Mutating a minibinder against a Lambda NinG family protein

The starting design is an 88-residue minibinder that lays its first helix across the target, with help from the following loop and a second helix. The target is a Lambda NinG family protein from a marine sediment metagenome, or possibly one domain of it.

Target sequence: MSKKHGLRYWKKKAWFEFSRYIRLRDAIKTTHTKDRVLCCTCGKEYPAFGIGCVQAGHFVPGRGNAILFEIYGCHAQCYNCNITKKGAWPEYMEFMLKEYDRYAVDELLKMNKTVKKYTPVELEEKRDEYKQMYNDLKEL

Starting binder: DDPDERRRKAERLLRILKREIAGFRRFRGRPFDRSAVRLARKWFGSDFSAYAGFPDTKPARSSKPADKLIRKLERYIKEARKKKRRRR

This is the structural model for those sequences.
């Protein structure tokens, strides 16, 4: 089915499914709706999908492969926080320490030092996994 | 209710709860998300009365009620699959 597509293609597909899962998860968590979400770093409300929607922003900068698809290191962020403020890291750290404990924060930072290389098959499997996770939440 | 639809809803809920439990165990103290529990109460009502022990207004600090619910869902799904085989 996917034999002719390489690493870049499947990473993009997996990222699409991962990012929409993150946005839906956070919409349900922060507003109890599927279509509105609070930015984790500024607290303002945005659409989860469509024009002007939030992005899936990483806590650990750099988006290395080891942390790229870590669901506990990624949360809904508006464009201003994620792009203009380059992740708004001081606010993100505060959010992470409130949402998790210090061991979780340290573990995520430690993961960034790990070398991870994906195969196309692994990425296709991740695309399928996050697509199912999205569909499970969508039907709630 | 359609028994096949109820089984599929139970399977979906089980996947969601297992994911929440994995997160709770991995990152000790992570607030357990109550959204799935609220919807399970709506879909299954008194069949899963153990839900009555989950406060709607606070994150859970223990996985025990969710672990109990997971075991009930697993039993329910197993029996529902057995009944479907007999009907087919």

The binder's Arg12 and Arg15 form salt bridges with the target's Asp136, and its Ile16, Leu39 and Trp43 gather around the target's last residue, Leu140. Farther along, binder Arg26 pairs with target Glu70, and binder Phe27 rests against the target's Tyr72, Tyr100, Ala104 and Leu108.

All structures and binding effects here are computed predictions, not lab measurements. Each trial mutates the parent, meaning the best design so far, and is compared with it.

The first trial is A22E, at a first-helix alanine with no steady hold on the target. If it is introduced, binding is predicted to stay about the same. The glutamate finds no lasting partner either, which probably explains the indifference. The parent stays.

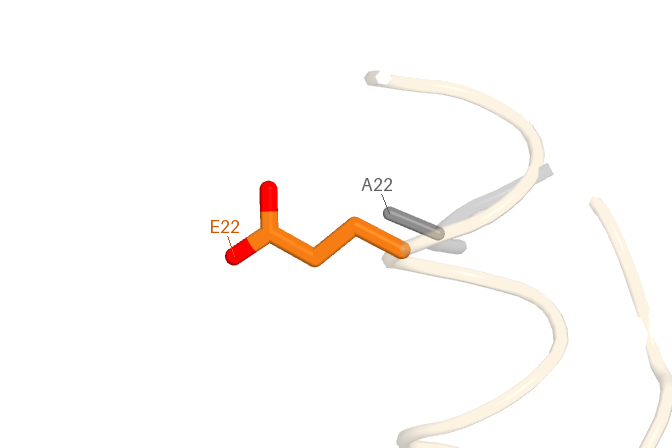
A22E, with the old side chain in gray and the new one in orange; target residues, blue in these close-ups, are too distant to be drawn here. Throughout, dashed lines are the polar contacts of just the one model drawn; the text counts only contacts that most of the models share.

Next comes R12A+R19H, both in the first helix. Besides its salt bridge, Arg12 touches target Glu139, while Arg19 lies against Ile71 and Met133 and hydrogen-bonds to the backbone of Tyr72. Predicted affinity increases, and this becomes the parent. The pose shifts: Ala12 sits against the target's Asp136 and Leu140, His19 hydrogen-bonds to Glu129 and Tyr130, and binder Lys9 reaches Glu139 and Leu140. A smaller residue at 12 may let the helix settle closer, but this trial alone cannot divide the credit.

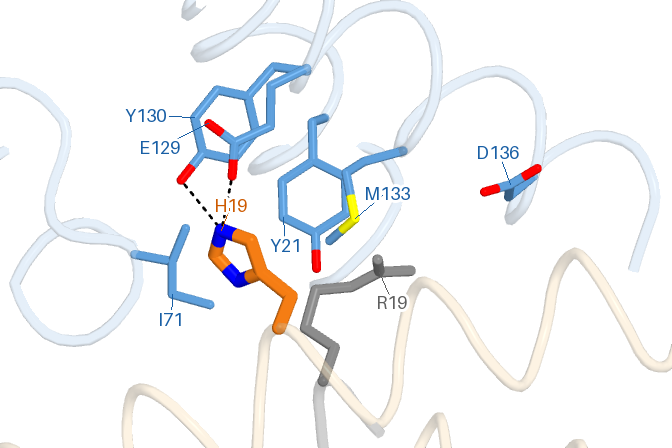
R19H beside target Tyr21, Ile71, Glu129, Tyr130, Met133 and Asp136.

A12L replaces that alanine next to target Asp136 and Leu140. In this model, it appears to leave the binder far worse at binding, with no reliable placement on the target, and it is dropped. The likely problem is space. The original arginine could bend aside and pair with Asp136, whereas leucine carries branched bulk close to the helix.

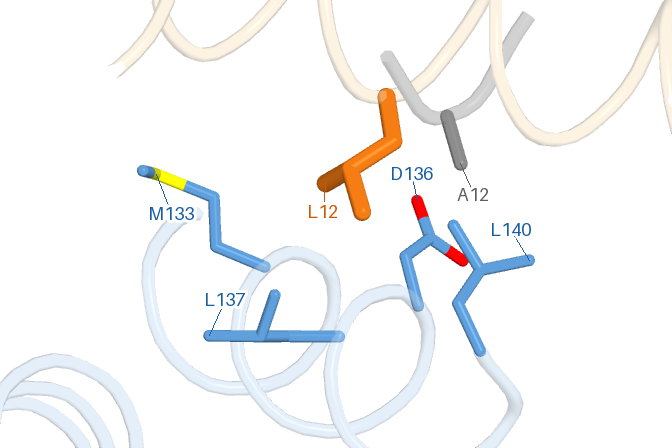
A12L with target Met133, Asp136, Leu137 and Leu140.

L13H+E20D changes two more first-helix residues. Leu13 grazes target Leu140, and Glu20 hydrogen-bonds to the backbone of target Tyr72. Given this pair, the binder will likely bind no differently, according to the prediction. His13 leans more fully on Leu140, while the shorter Asp20 loses the hydrogen bond and only brushes Ile71 and Tyr72. The changes may cancel, or neither may matter much. The parent is unchanged.

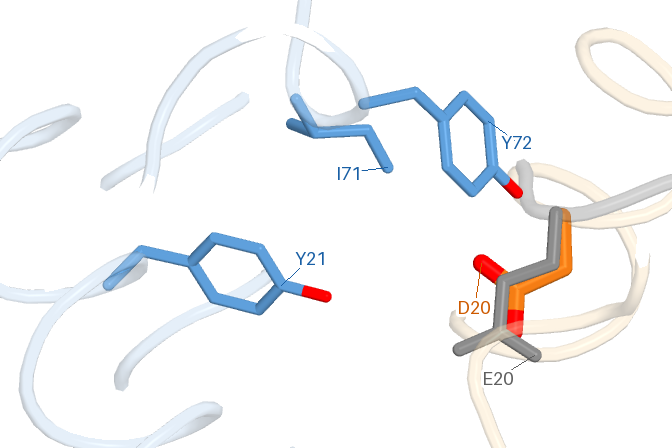
E20D near target Tyr21, Ile71 and Tyr72.

R15I removes an arginine that touches target Gln132 and pairs with Asp136. With it, the binder is expected to bind as before. The pose moves, bringing Ile15 against Asp136, Leu137 and Leu140, while binder Lys9 lets go of the target's tail. New hydrophobic contact seems to offset the lost polar interactions, and the parent keeps its arginine.

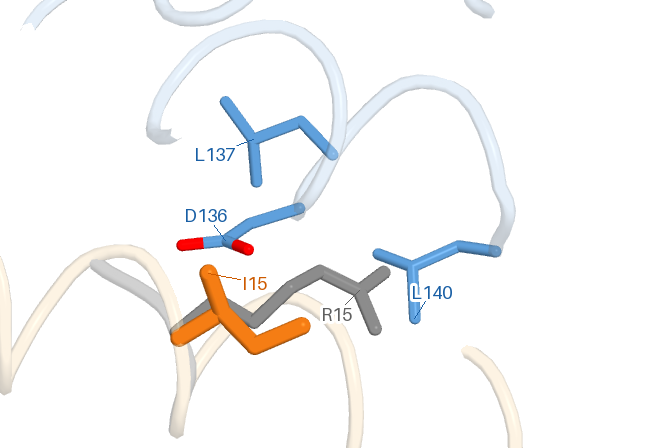
R15I with target Asp136, Leu137 and Leu140, the old binder overlaid on the new pose.

K58D reverses the charge of a loop lysine that lies along target Lys98 and Glu99 and hydrogen-bonds to the Lys98 backbone. If it is introduced, modelled binding weakens, so Lys58 stays. Asp58 makes no steady contact, the pose shifts, and the binder's Arg30, Asp33 and Ser35 lose contacts too. Aspartate is probably too short for the hydrogen bond and unwelcome near Glu99.

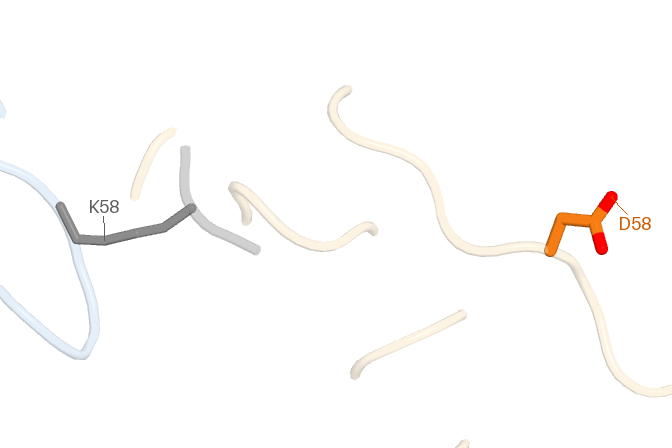
K58D, the old binder overlaid on the new pose, with no target residue near enough to draw.

K9W+L13M returns to the first helix. Lys9 hydrogen-bonds to the backbone of target Glu139 and touches Leu140, which Leu13 just reaches. Computed affinity decreases sharply, no trustworthy pose emerges, and the pair is discarded. Since position 13 accepted histidine, suspicion falls on trading a flexible positive charge for a bulky ring beside the target's acidic end, though neither mutation is tested alone.

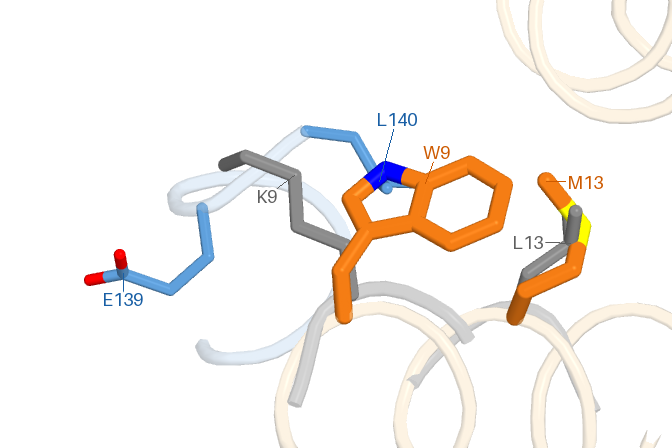
K9W+L13M beside target Glu139 and Leu140.

In R26V+P59A, the first-helix arginine is the partner of target Glu70, and the loop proline lightly touches target Asp101. In this model, the pair leaves the binder far worse at binding. Neither replacement keeps a steady contact, and binder Arg30 comes off target Tyr100. The lost salt bridge is a plausible cause, but valine also suits helices poorly, and removing proline may loosen the loop. Both old residues stay.

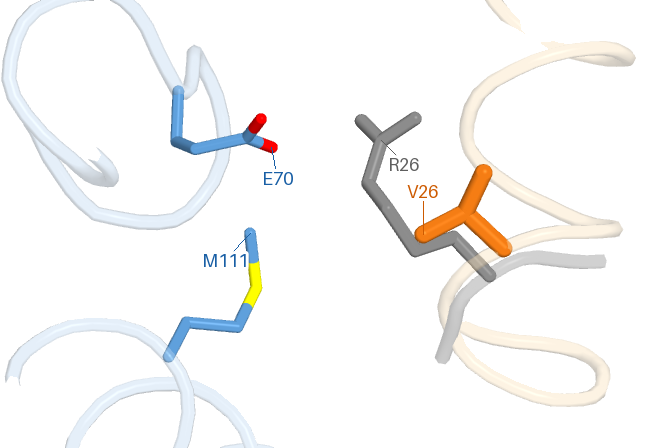
R26V with target Glu70 and Met111.

H19R restores the starting arginine, replacing a histidine that touches target Ile71 and Met133 and hydrogen-bonds to Glu129 and Tyr130. Given this mutation, the binder is predicted to bind better, and it becomes the parent. Arg19 itself rests only on Met133, but the binder's Arg8 and Lys9 now form salt bridges with target Glu139. Extra positive charge may suit this acidic stretch. The design now differs from the start only by R12A, so the alanine earns credit for the earlier gain.

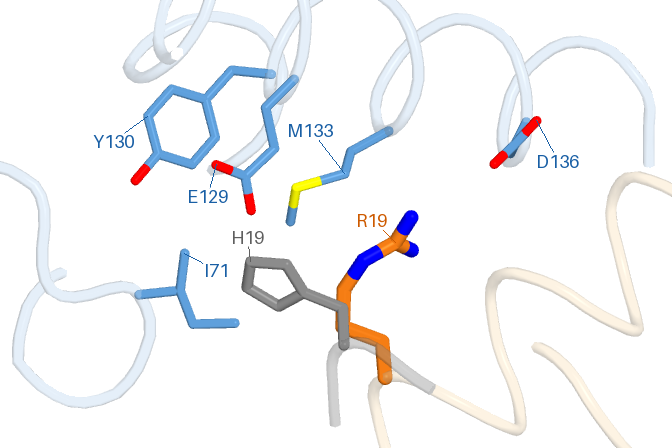
H19R among target Ile71, Glu129, Tyr130, Met133 and Asp136.

S35V alters a second-helix serine that skims the target's Ile28 and Lys29. With valine there, the binder is expected to bind as before. Val35 settles against Lys29, and binder Arg30 exchanges its contact with target Tyr100 for a salt bridge to Asp101. These look like even trades, and the parent stands.

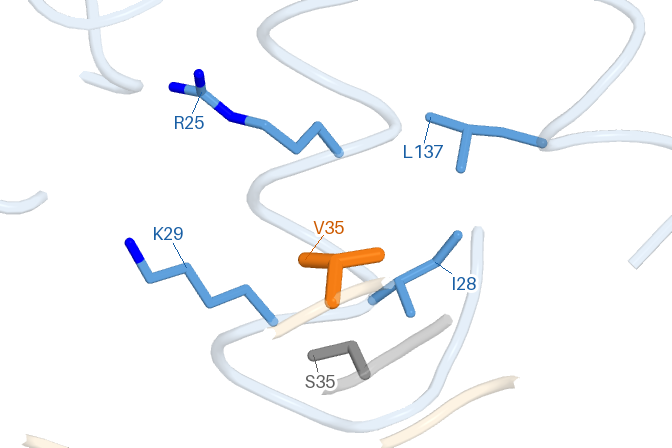
S35V near target Arg25, Ile28, Lys29 and Leu137.

R19M puts a long, uncharged side chain where Arg19 meets target Met133. If it is introduced, binding is predicted to weaken, and Arg19 is retained. Met19 touches both Ile71 and Met133, so a lack of contact is not the explanation. Losing the charge may be, as it is a feature that both methionine and the mostly neutral histidine lack.

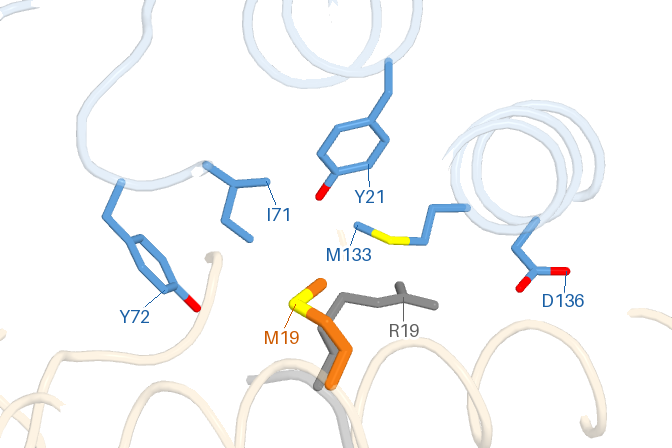
R19M with target Tyr21, Ile71, Tyr72, Met133 and Asp136.

I16L swaps one isomer for another at a first-helix position that, in this parent, leans on target Asp136. Predicted affinity increases, making this the new parent. Leu16 only grazes the target's Leu137 and Leu140, so the contacts do not explain the gain. Leucine generally favors a helix more than isoleucine does, and it may steady the binding surface.

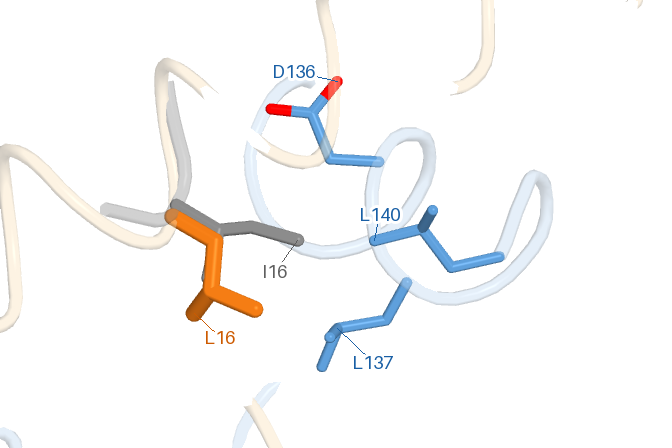
I16L beside target Asp136, Leu137 and Leu140.

G29A adds a methyl group to a glycine in the loop after the first helix, where it has no steady target contact. In this model, the binder comes out worse at binding, so the glycine stays. Ala29 just brushes the target's Tyr100 and Asp101. Glycine can adopt backbone angles that strain other residues, and this turn may need that freedom.

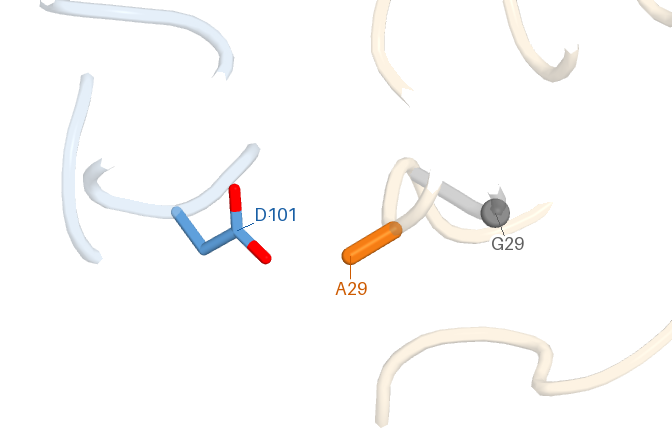
G29A near target Asp101.

R19H is now tried by itself, with the parent's Arg19 lying against target Ile71 and Met133. Given histidine, the binder will likely bind worse in the model, and the mutation is dropped. His19 keeps both contacts and adds a hydrogen bond to Glu129, while binder Glu20 bonds to target Tyr72. The richer network does not pay off, again suggesting that arginine's charge matters more.

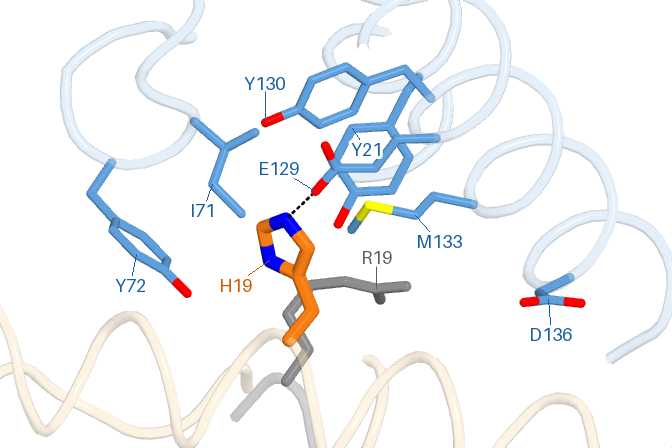
R19H with target Tyr21, Ile71, Tyr72, Glu129, Tyr130, Met133 and Asp136.

F27M+R28K sits where the first helix meets the loop. Phe27 nestles among target Tyr72, Ala104 and Leu108, and Arg28 lies on Tyr103. With this pair, the binder is predicted to bind far less readily, and the parent stays. Met27 keeps Tyr72 but moves toward Glu107 and Met111, and Lys28 hardly reaches Tyr103. Both mutations replace a flat group suited to lying against tyrosine with a flexible chain, so either could be responsible.

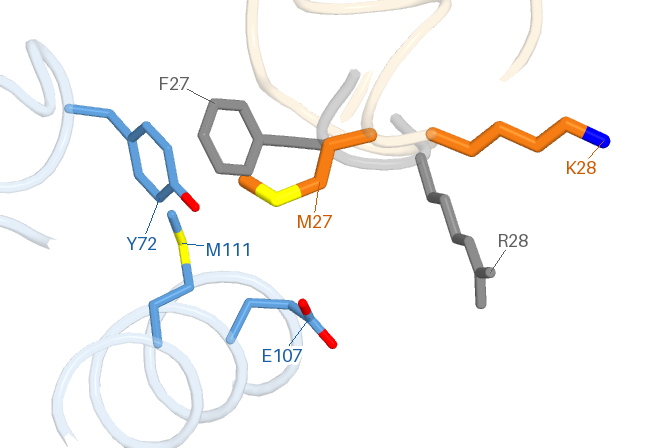
F27M+R28K with target Tyr72, Glu107 and Met111, the old binder overlaid on the new pose.

D33Q lengthens and neutralizes a loop aspartate in faint contact with target Lys29. If it is introduced, computed binding weakens greatly, and it is not kept. Yet Gln33 touches the target's Arg25 and Tyr72 and hydrogen-bonds to Tyr100, so the contacts do not account for the loss. The negative charge may be useful near Arg25 and Lys29, or aspartate may help shape the loop leading into the second helix.

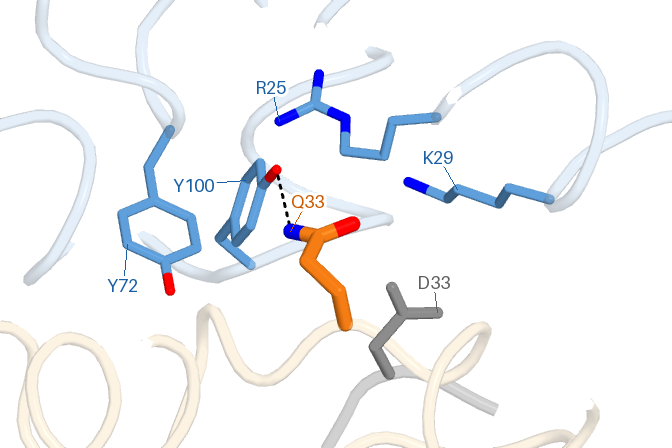
D33Q among target Arg25, Lys29, Tyr72 and Tyr100.

The best design overall is the start with R12A+I16L. It is predicted to bind far better than the starting design, with a confidently modelled interface.

Final binder: DDPDERRRKAEALLRLLKREIAGFRRFRGRPFDRSAVRLARKWFGSDFSAYAGFPDTKPARSSKPADKLIRKLERYIKEARKKKRRRR

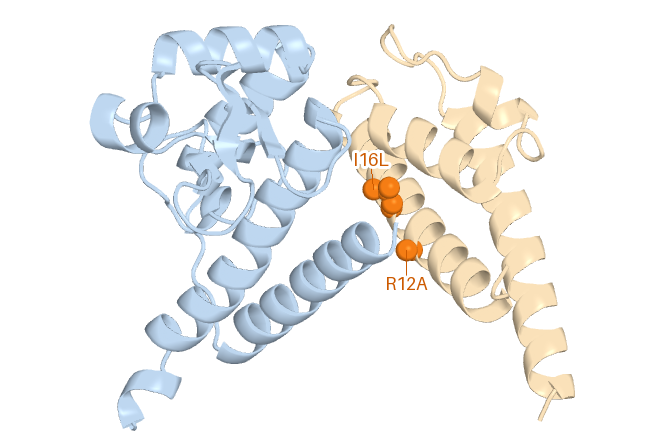
The final complex, with the target in pale blue, the binder in pale orange and the side chains that differ from the start as orange spheres.

Against this target, the predictions favor a helix that sits close to the C-terminal stretch from Asp136 to Leu140. Binder position 12 does best with a small alanine, and 16 prefers leucine to isoleucine. Leu13, Leu39 and Trp43 surround the target's Leu140, while Arg8 and Lys9 meet Glu139. Arg15 pairs with Asp136, although isoleucine does about as well, and position 19 prefers arginine to histidine or methionine.

At the other end of the helix, the predictions favor keeping Arg26 opposite target Glu70, the aromatic Phe27 against Tyr72, Ala104 and Leu108, and Arg28 on Tyr103, though all three were changed only in pairs. The binder's loops do best with Gly29, Asp33 and Lys58 intact, while positions 22 and 35 show some tolerance. The things to avoid are branched bulk at 12, an acid at 58, probably a large ring at 9, and the assumption that more contacts mean tighter predicted binding.